The target is DEO34_05110, a UPF0235 family protein from Gammaproteobacteria.

Target sequence: MSVRNIQFSLRPRIIKEFFALHKNGDELPVWLIWKHEGWLVQLAIRSGARETRADGVLNDRLKLFVKAPPIEGRANQTIIAAIAEAVDTTRSGVQLVSGLKSKQKSVRIELPREAGMRLSQQLASIGH

The site is a helix and the loop that follows it, bound in the model by a 125-residue nanobody.

Starting nanobody: QVQLVESGGGLVQAGGSLRLACIASGRTSSIDRVAWFRQAPGKEREFVAAIGWALGKTYYGESVKGRFTISRDNAKNTVYLQMNRLKPEDTAVYFCAAARSAGIPADNEAGYDFWGQGTQVTVSS

Predicted starting complex, target first:
């Protein structure tokens, strides 16, 4: 096996930082981001569904059908309750942080950084 | 304040079936999870099954998995436990319990804030 003589001119600190990024985030979907001491979930919302369920990815967001009329307060409350149940946390640990009146919403979840892989599985499986 | 009333208990032969119901009343909008626990004489209370109110996510104790099915009807504020292939070991008082938070493990009885009076299930051999 030939070893390519590609010399990384990167400093050891940069190599270590690159390895840490791969270790912590390589397997997470684009819609689940660690930032500001919590988890940010990027959502594409479809209101008025018969059942609340995840349905894959739309425009780099987790697509979520929501069993609620398309009335701002009702859909947002349903989303918060569903996410809290899905990831086994309290409603107070789940906050809508953007998209109050938009189908493109962001939700913050107060859980440790180590929860990332579990959260991705729990959220993608809503309604299944 | 939430009140829980169980029904559907009784005597049944081994191999038979029963359906329990738990009807919630009062400030039910605060409920996030409903569970069934059971207690046989001289034994500690045992987790049976739980269901989340928002999504209907279900949780089962190992001794009942595959035989019991928990379900809910949010419009009636009612949770059901369908118990099939009953065994004498299922004999117990069955309690309905409700929690205001999904943040505590479903099988931890300390996480349940409201409790019913219980309904007796007796399975004869």
């Amino acid at each position: 096996m030939s070893v390519r003589n590609i010399q990384f001119s990167l400093r050891p600190r940069i190599i270590k930082e690159f390895f840490a990024l791969h270790k912590n985030g390589d397997e997470l979907p684009v819609w689940l981001i660690w930032k500001h001491e919590g988890w940010l979930v990027q959502l594409a919302i479809r209101s008025g569904a018969r059942e609340t369920r995840a349905d894959g990815v739309l425009n780099d967001r987790l697509k979520l059908f929501v069993k609620a009329p398309p009335i701002e307060g009702r859909a947002n409350q349903t989303i918060i309750a569903a996410i809290a149940e899905a990831v086994d946390t309290t409603r107070s640990g789940v906050q809508l942080v953007s998209g109050l009146k938009s189908k493109q919403k962001s939700v913050r979840i107060e859980l440790p950084r180590e929860a990332g892989m579990r959260l991705s599985q729990q959220l993608a499986s809503i309604g299944h | 304040q939430v009140q829980l009333v169980e029904s559907g208990g009784g005597l049944v032969q081994a191999g038979g079936s029963l359906r329990l119901a738990c009807i919630a009343s009062g400030r039910t909008s605060s409920i996030d999870r409903v569970a069934w626990f059971r207690q046989a004489p001289g034994k500690e209370r045992e987790f049976v099954a739980a269901i989340g109110w928002a999504l209907g996510k279900t949780y089962y104790g190992e001794s009942v998995k595959g035989r019991f099915t928990i379900s809910r009807d949010n419009a009636k504020n009612t949770v059901y436990l369908q118990m099939n292939r009953l065994k004498p070991e299922d004999t117990a008082v069955y309690f309905c319990a409700a929690a205001r938070s999904a943040g505590i493990p479903a099988d931890n009885e300390a996480g349940y804030d409201f409790w019913g009076q219980g309904t007796q299930v007796t399975v004869s051999s």

Residues are numbered sequentially along each chain, not by an antibody scheme. All structures and changes in binding described here come from computation, not experiment.

The target helix presents A81, A82, A84, E85 and A86, followed by D88, T89, T90 and R91, with T52 and I126 nearby. The nanobody's CDR2 backbone, from W53 to K57, hydrogen bonds to target E85, and its Y59 hydrogen bonds to target D88. In CDR1, D32 and R33 form salt bridges with target R91 and D88, respectively.

The first design combines A54→V in CDR2 with S101→N and A102→F in CDR3. A54 packs against target A81, S101 grazes target T90, and A102 lies lightly against target A84, E85, D88 and T89. Computed binding goes up, and all three substitutions are carried forward. V54 reaches target A82 as well as A81, and F102 packs on target A84, E85 and D88. N101 still only grazes the target, and W53 loses its backbone hydrogen bond. Larger nonpolar groups probably cover the alanine-rich helix better, though no single substitution can be credited.

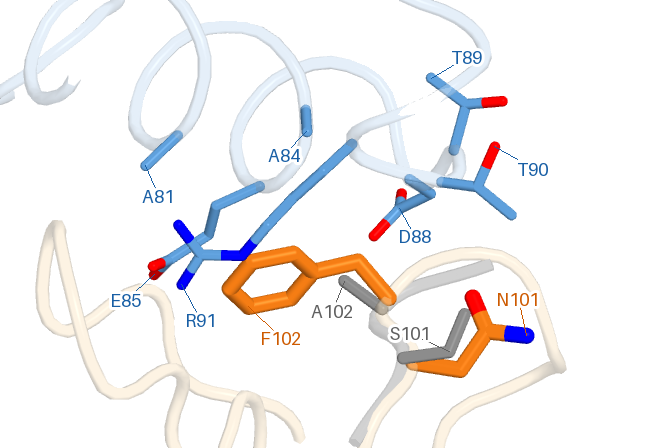
A102→F and S101→N near target A84, E85, D88 and T90, with old side chains in gray, new ones in orange and target residues in blue. Here and below, any dashes link polar atoms that lie close in one sampled model; a bond that most other predictions lack is treated as absent in the text.

L55→D replaces a CDR2 leucine that nestles among target T52, A82, E85, A86 and I126. The design scores far below the best design so far in predicted binding. No reliable pose emerges, probably because a carboxylate is costly to bury in a largely nonpolar pocket, especially beside the target's acidic E85.

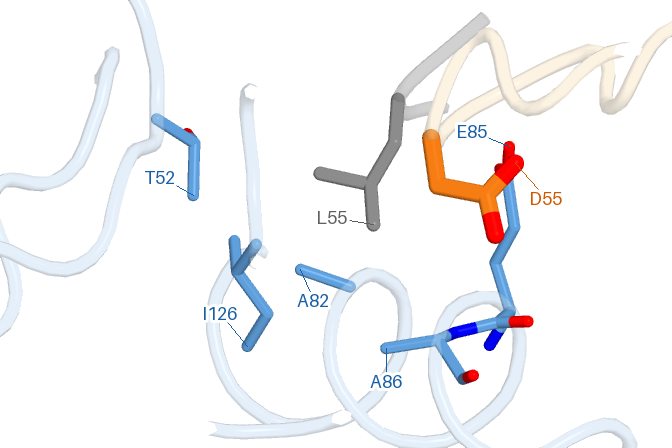
L55→D among target T52, A82, E85, A86 and I126, laid onto the earlier pose.

L55→G removes that same side chain, alongside F102→I at the helix contact and G103→I, where the glycine skims target D88 to T90. Computed binding falls steeply. The model cannot place the nanobody with confidence. An emptied pocket, a lost aromatic ring and new bulk beside the target loop could each contribute.

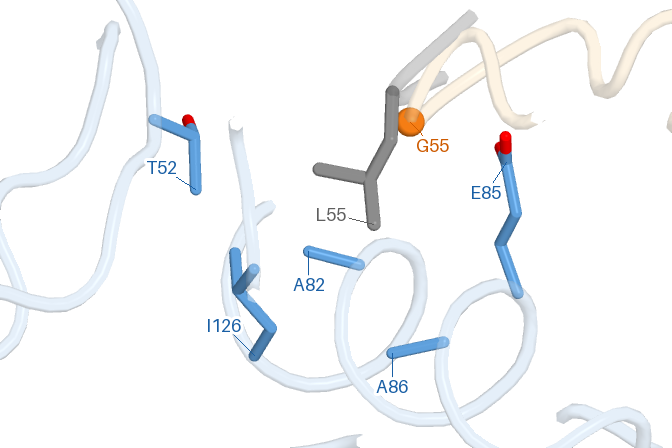
L55→G beside target T52, A82, A86 and I126, laid onto the earlier pose.

G56→S adds a small side chain to a CDR2 residue whose backbone hydrogen bonds to target E85. This design scores above the best design so far in predicted binding and takes its place. The hydrogen bond persists and no new contact explains the gain. Serine may help by making the loop less flexible.

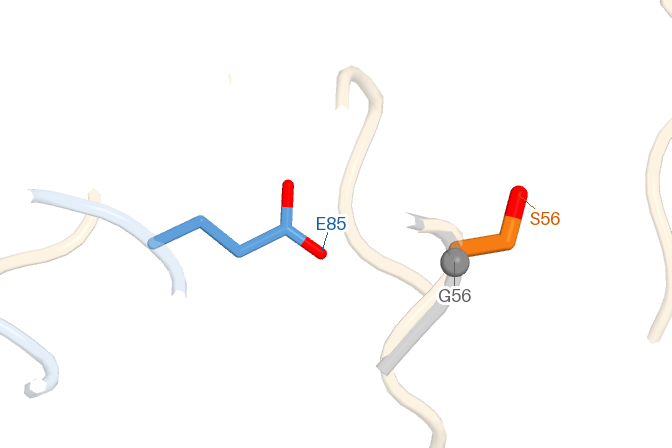
G56→S next to target E85.

W53→H puts a smaller, more polar ring at a CDR2 position that now only brushes target E85. Computed binding is essentially unchanged, so tryptophan stays. Histidine brushes the same glutamate, while F102 picks up some packing on target D88. The large indole seems to add little at the interface.

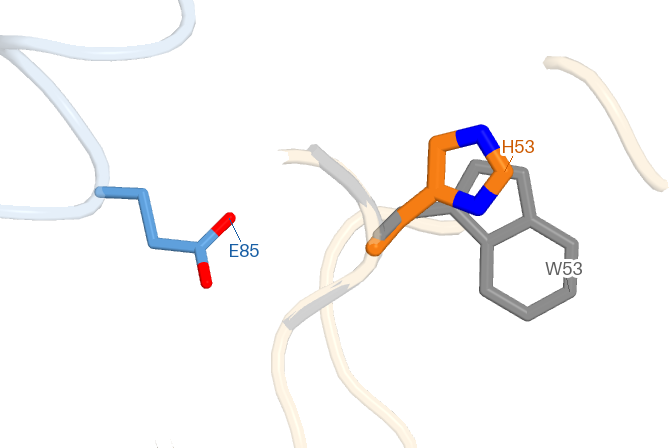
W53→H next to target E85.

In G52→N, the nanobody's glycine at the start of CDR2, in slight contact with target E85, becomes asparagine. Computed binding goes down sharply. With no dependable pose to inspect, one possible reason is that a side chain here crowds the loop that cradles the glutamate.

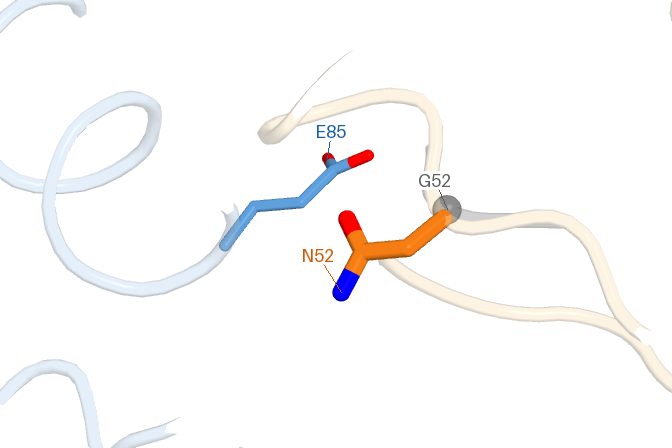
G52→N near target E85, laid onto the earlier pose.

N101→R lengthens and charges a CDR3 residue that just reaches target T90. Predicted binding lands far below that of the best design so far. The arginine finds no lasting contact, and the nanobody's R33 loses its salt bridge to target D88. Repulsion from target R91 is a plausible cause.

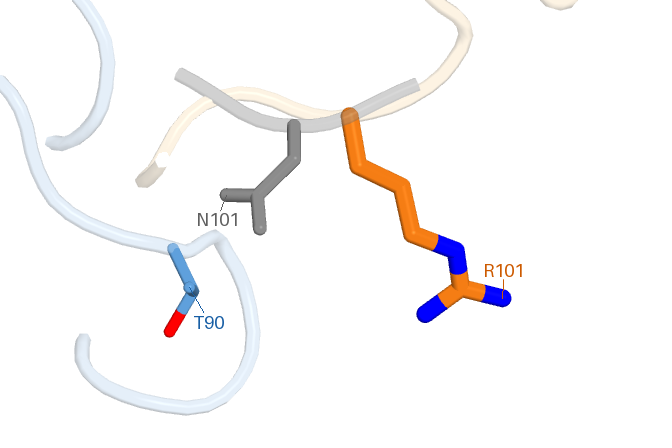
N101→R near target T90.

R33→Y, L55→K and S56→A together alter a salt bridge to target D88, the pocket leucine and a residue whose backbone bonds to target E85. The result is a large drop in computed binding. The pose is uncertain. Lysine in the nonpolar pocket is the likeliest culprit, though the other substitutions may share the cost.

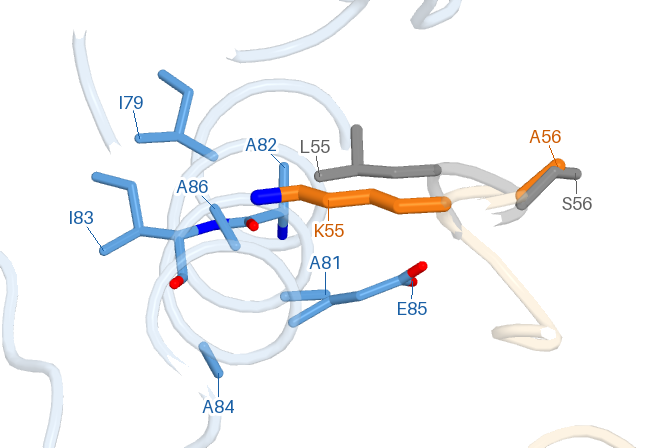
L55→K and S56→A along target A82, E85 and A86, laid onto the earlier pose.

Another design joins D32→E, at the salt bridge to target R91, with L55→D in the pocket and N101→V near target T90. Computed binding goes far down. There is no trustworthy pose, as with L55→D alone, so little can be learned about the other two substitutions.

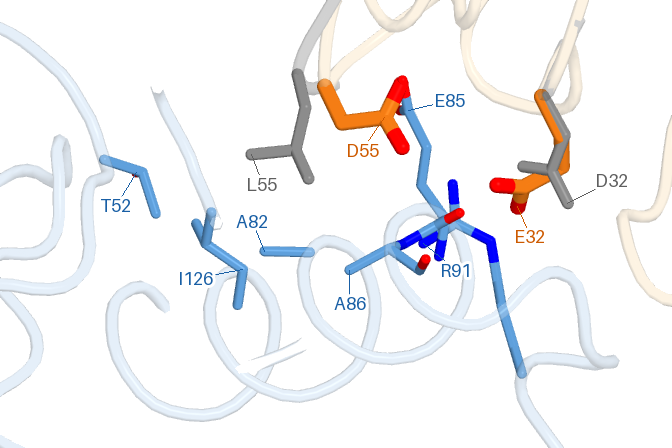
L55→D and D32→E with target A82, E85, A86 and R91, laid onto the earlier pose.

I31→W, K57→N and F102→Y touch all three CDRs. I31 has no steady contact, and F102 rests on target A84 and E85. K57 bonds to and packs on target E85, hydrogen bonds to the A86 backbone and pairs with D88. In predicted binding, the design scores far below the best design so far. No convincing pose is found. Asparagine lacks lysine's reach and charge, which may matter on this acidic patch, but its effect is not isolated.

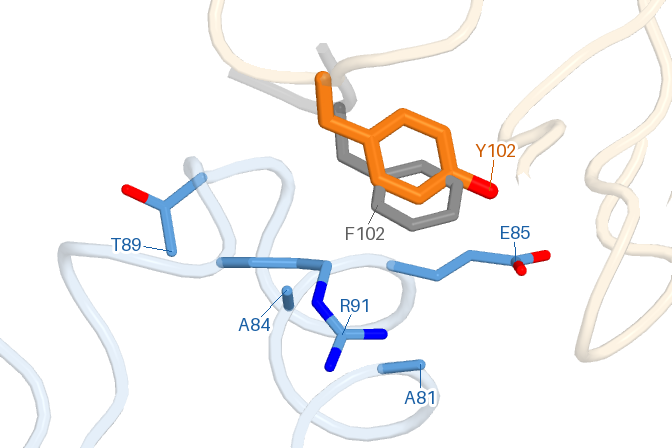
F102→Y near target A81, A84, E85 and R91.

N101→I, F102→M and G103→P rewrite the CDR3 stretch that lies against target A84, E85 and the D88 to T90 loop. Computed binding drops a long way. The placement becomes unclear, perhaps because proline reshapes the backbone or methionine lacks the ring's flat surface.

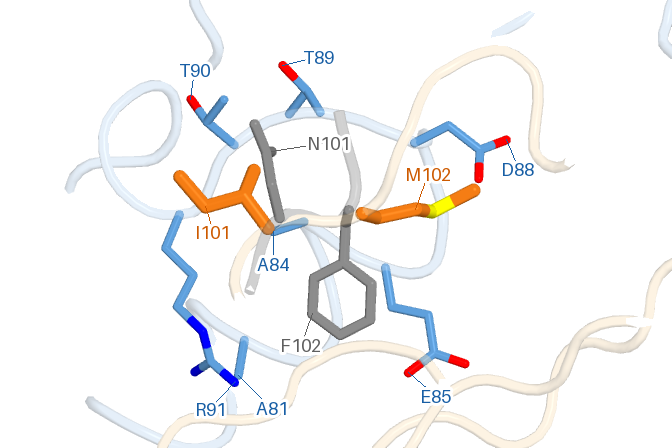
F102→M and N101→I near target A84, E85, T90 and R91, laid onto the earlier pose.

W53→F changes the ring beside target E85, while I104→G and N108→D change CDR3 residues with no steady target contact. Computed binding rises, making this the best design so far. F53 still only brushes the glutamate and D108 makes no stable contact, but G104 now skims target D88 to T90. N101 packs on target R91 and forms a backbone-to-backbone hydrogen bond with it, and F102 reaches target A81. The R33 salt bridge is lost. Removing the isoleucine may let CDR3 settle closer, although the three substitutions are not tested separately.

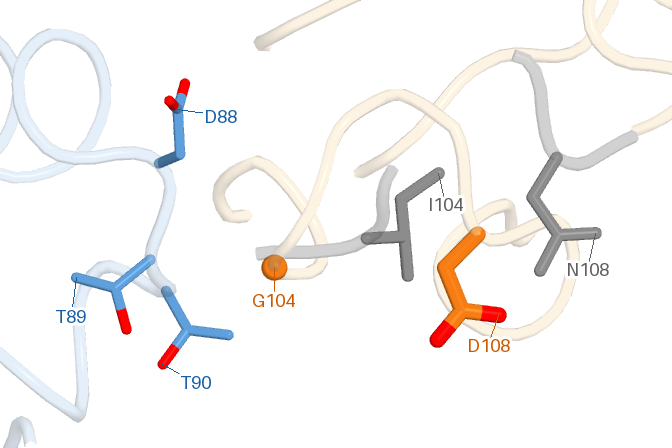
I104→G and N108→D, shown with target D88, T89 and T90.

G52→I, F102→A and G103→N enlarge two nanobody glycines, in light contact with target E85 and T90 respectively, and trim the ring now packed on target A81, A84, E85 and R91. Predicted binding comes out far below that of the best design so far. No firm pose results. Crowding at position 52 would fit the G52→N outcome, and alanine cannot cover what phenylalanine does.

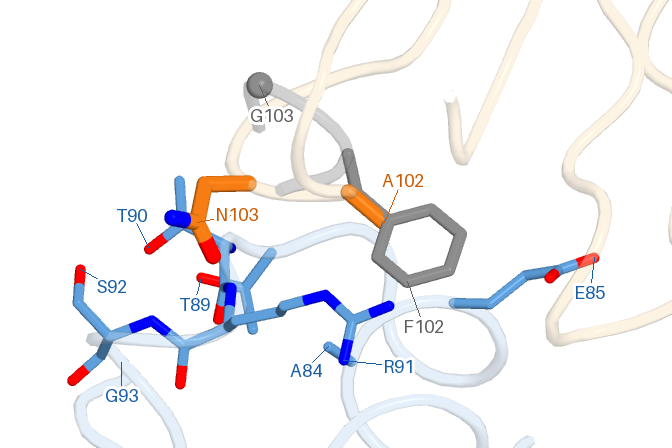
F102→A and G103→N near target A84, E85, T90 and R91, laid onto the earlier pose.

D32→E, N101→Y and F102→N change three residues that all contact target R91, through a salt bridge, a backbone hydrogen bond and packing, respectively. Computed binding goes down by a wide margin. E32 keeps the salt bridge, but Y101 loses the hydrogen bond and only grazes the arginine, and N102 packs on target E85 alone. These losses point to CDR3 as the likely cause.

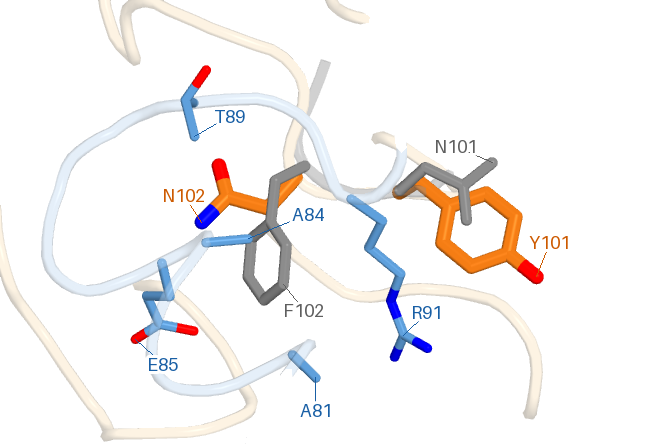
F102→N and N101→Y near target A81, A84, E85 and R91.

V54→I, L55→F and K57→R enlarge the CDR2 residues on target A81 and A82, in the pocket and at target D88, while keeping their general chemistry. The design scores far below the best design so far in computed binding. Its pose is unresolved, suggesting that CDR2 has little room for extra bulk.

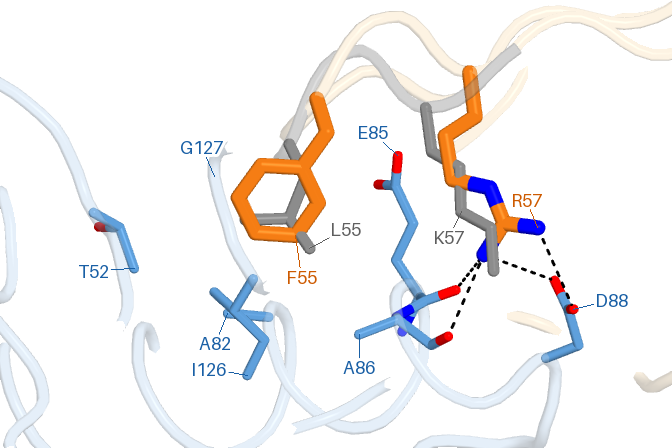
L55→F and K57→R near target T52, A86, D88 and I126, laid onto the earlier pose.

V54→I and L55→F, on the helix and in the pocket, also appear with D32→Y, which replaces the partner of target R91. Computed binding falls heavily. Again there is no credible pose. The shared pair may overfill the helix contact, and tyrosine also gives up the salt bridge.

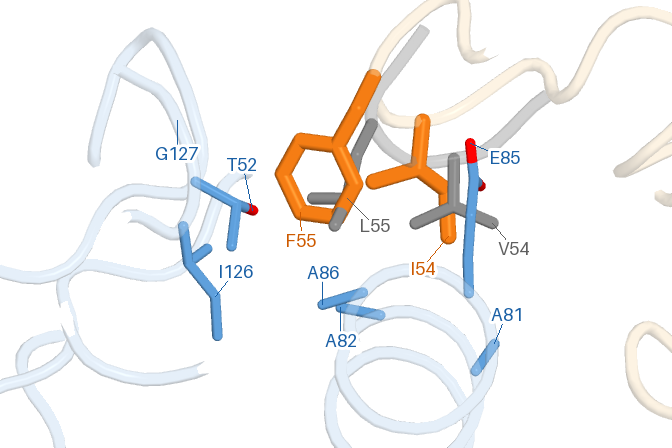
L55→F and V54→I near target T52, A81, A82 and I126, laid onto the earlier pose.

The best design overall carries W53→F, A54→V, G56→S, S101→N, A102→F, I104→G and N108→D. Its predicted binding is far above that of the starting nanobody, and its interface is modelled with confidence.

Final nanobody: QVQLVESGGGLVQAGGSLRLACIASGRTSSIDRVAWFRQAPGKEREFVAAIGFVLSKTYYGESVKGRFTISRDNAKNTVYLQMNRLKPEDTAVYFCAAARNFGGPADDEAGYDFWGQGTQVTVSS

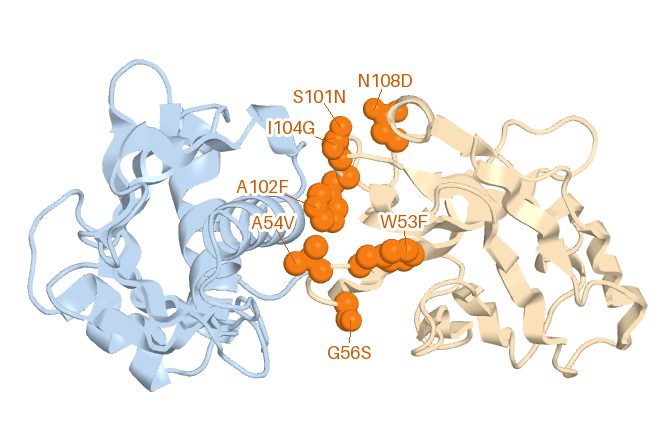
The final complex, with the target in pale blue, the nanobody in pale orange and substituted side chains as orange spheres.

The predictions favor a binder whose CDR2 backbone, at positions 54 to 57, hydrogen bonds to target E85. They favor leucine at 55 in the pocket lined by target T52, A82, A86 and I126, with valine at 54 and phenylalanine at 102 covering the helix alanines. Around this core, the binder's K57 and Y59 engage target D88, while D32 and the N101 backbone hold target R91. Small residues appear to suit the loops: glycine at 52, 103 and 104, and serine at 56. Position 53 accepts different rings.

The clearest things to avoid are aspartate at 55, asparagine at 52 and arginine at 101, each of which sharply lowers computed binding on its own. Other replacements of L55, extra bulk in CDR2 and replacements of F102 are also disfavored, though that evidence comes only from combined substitutions.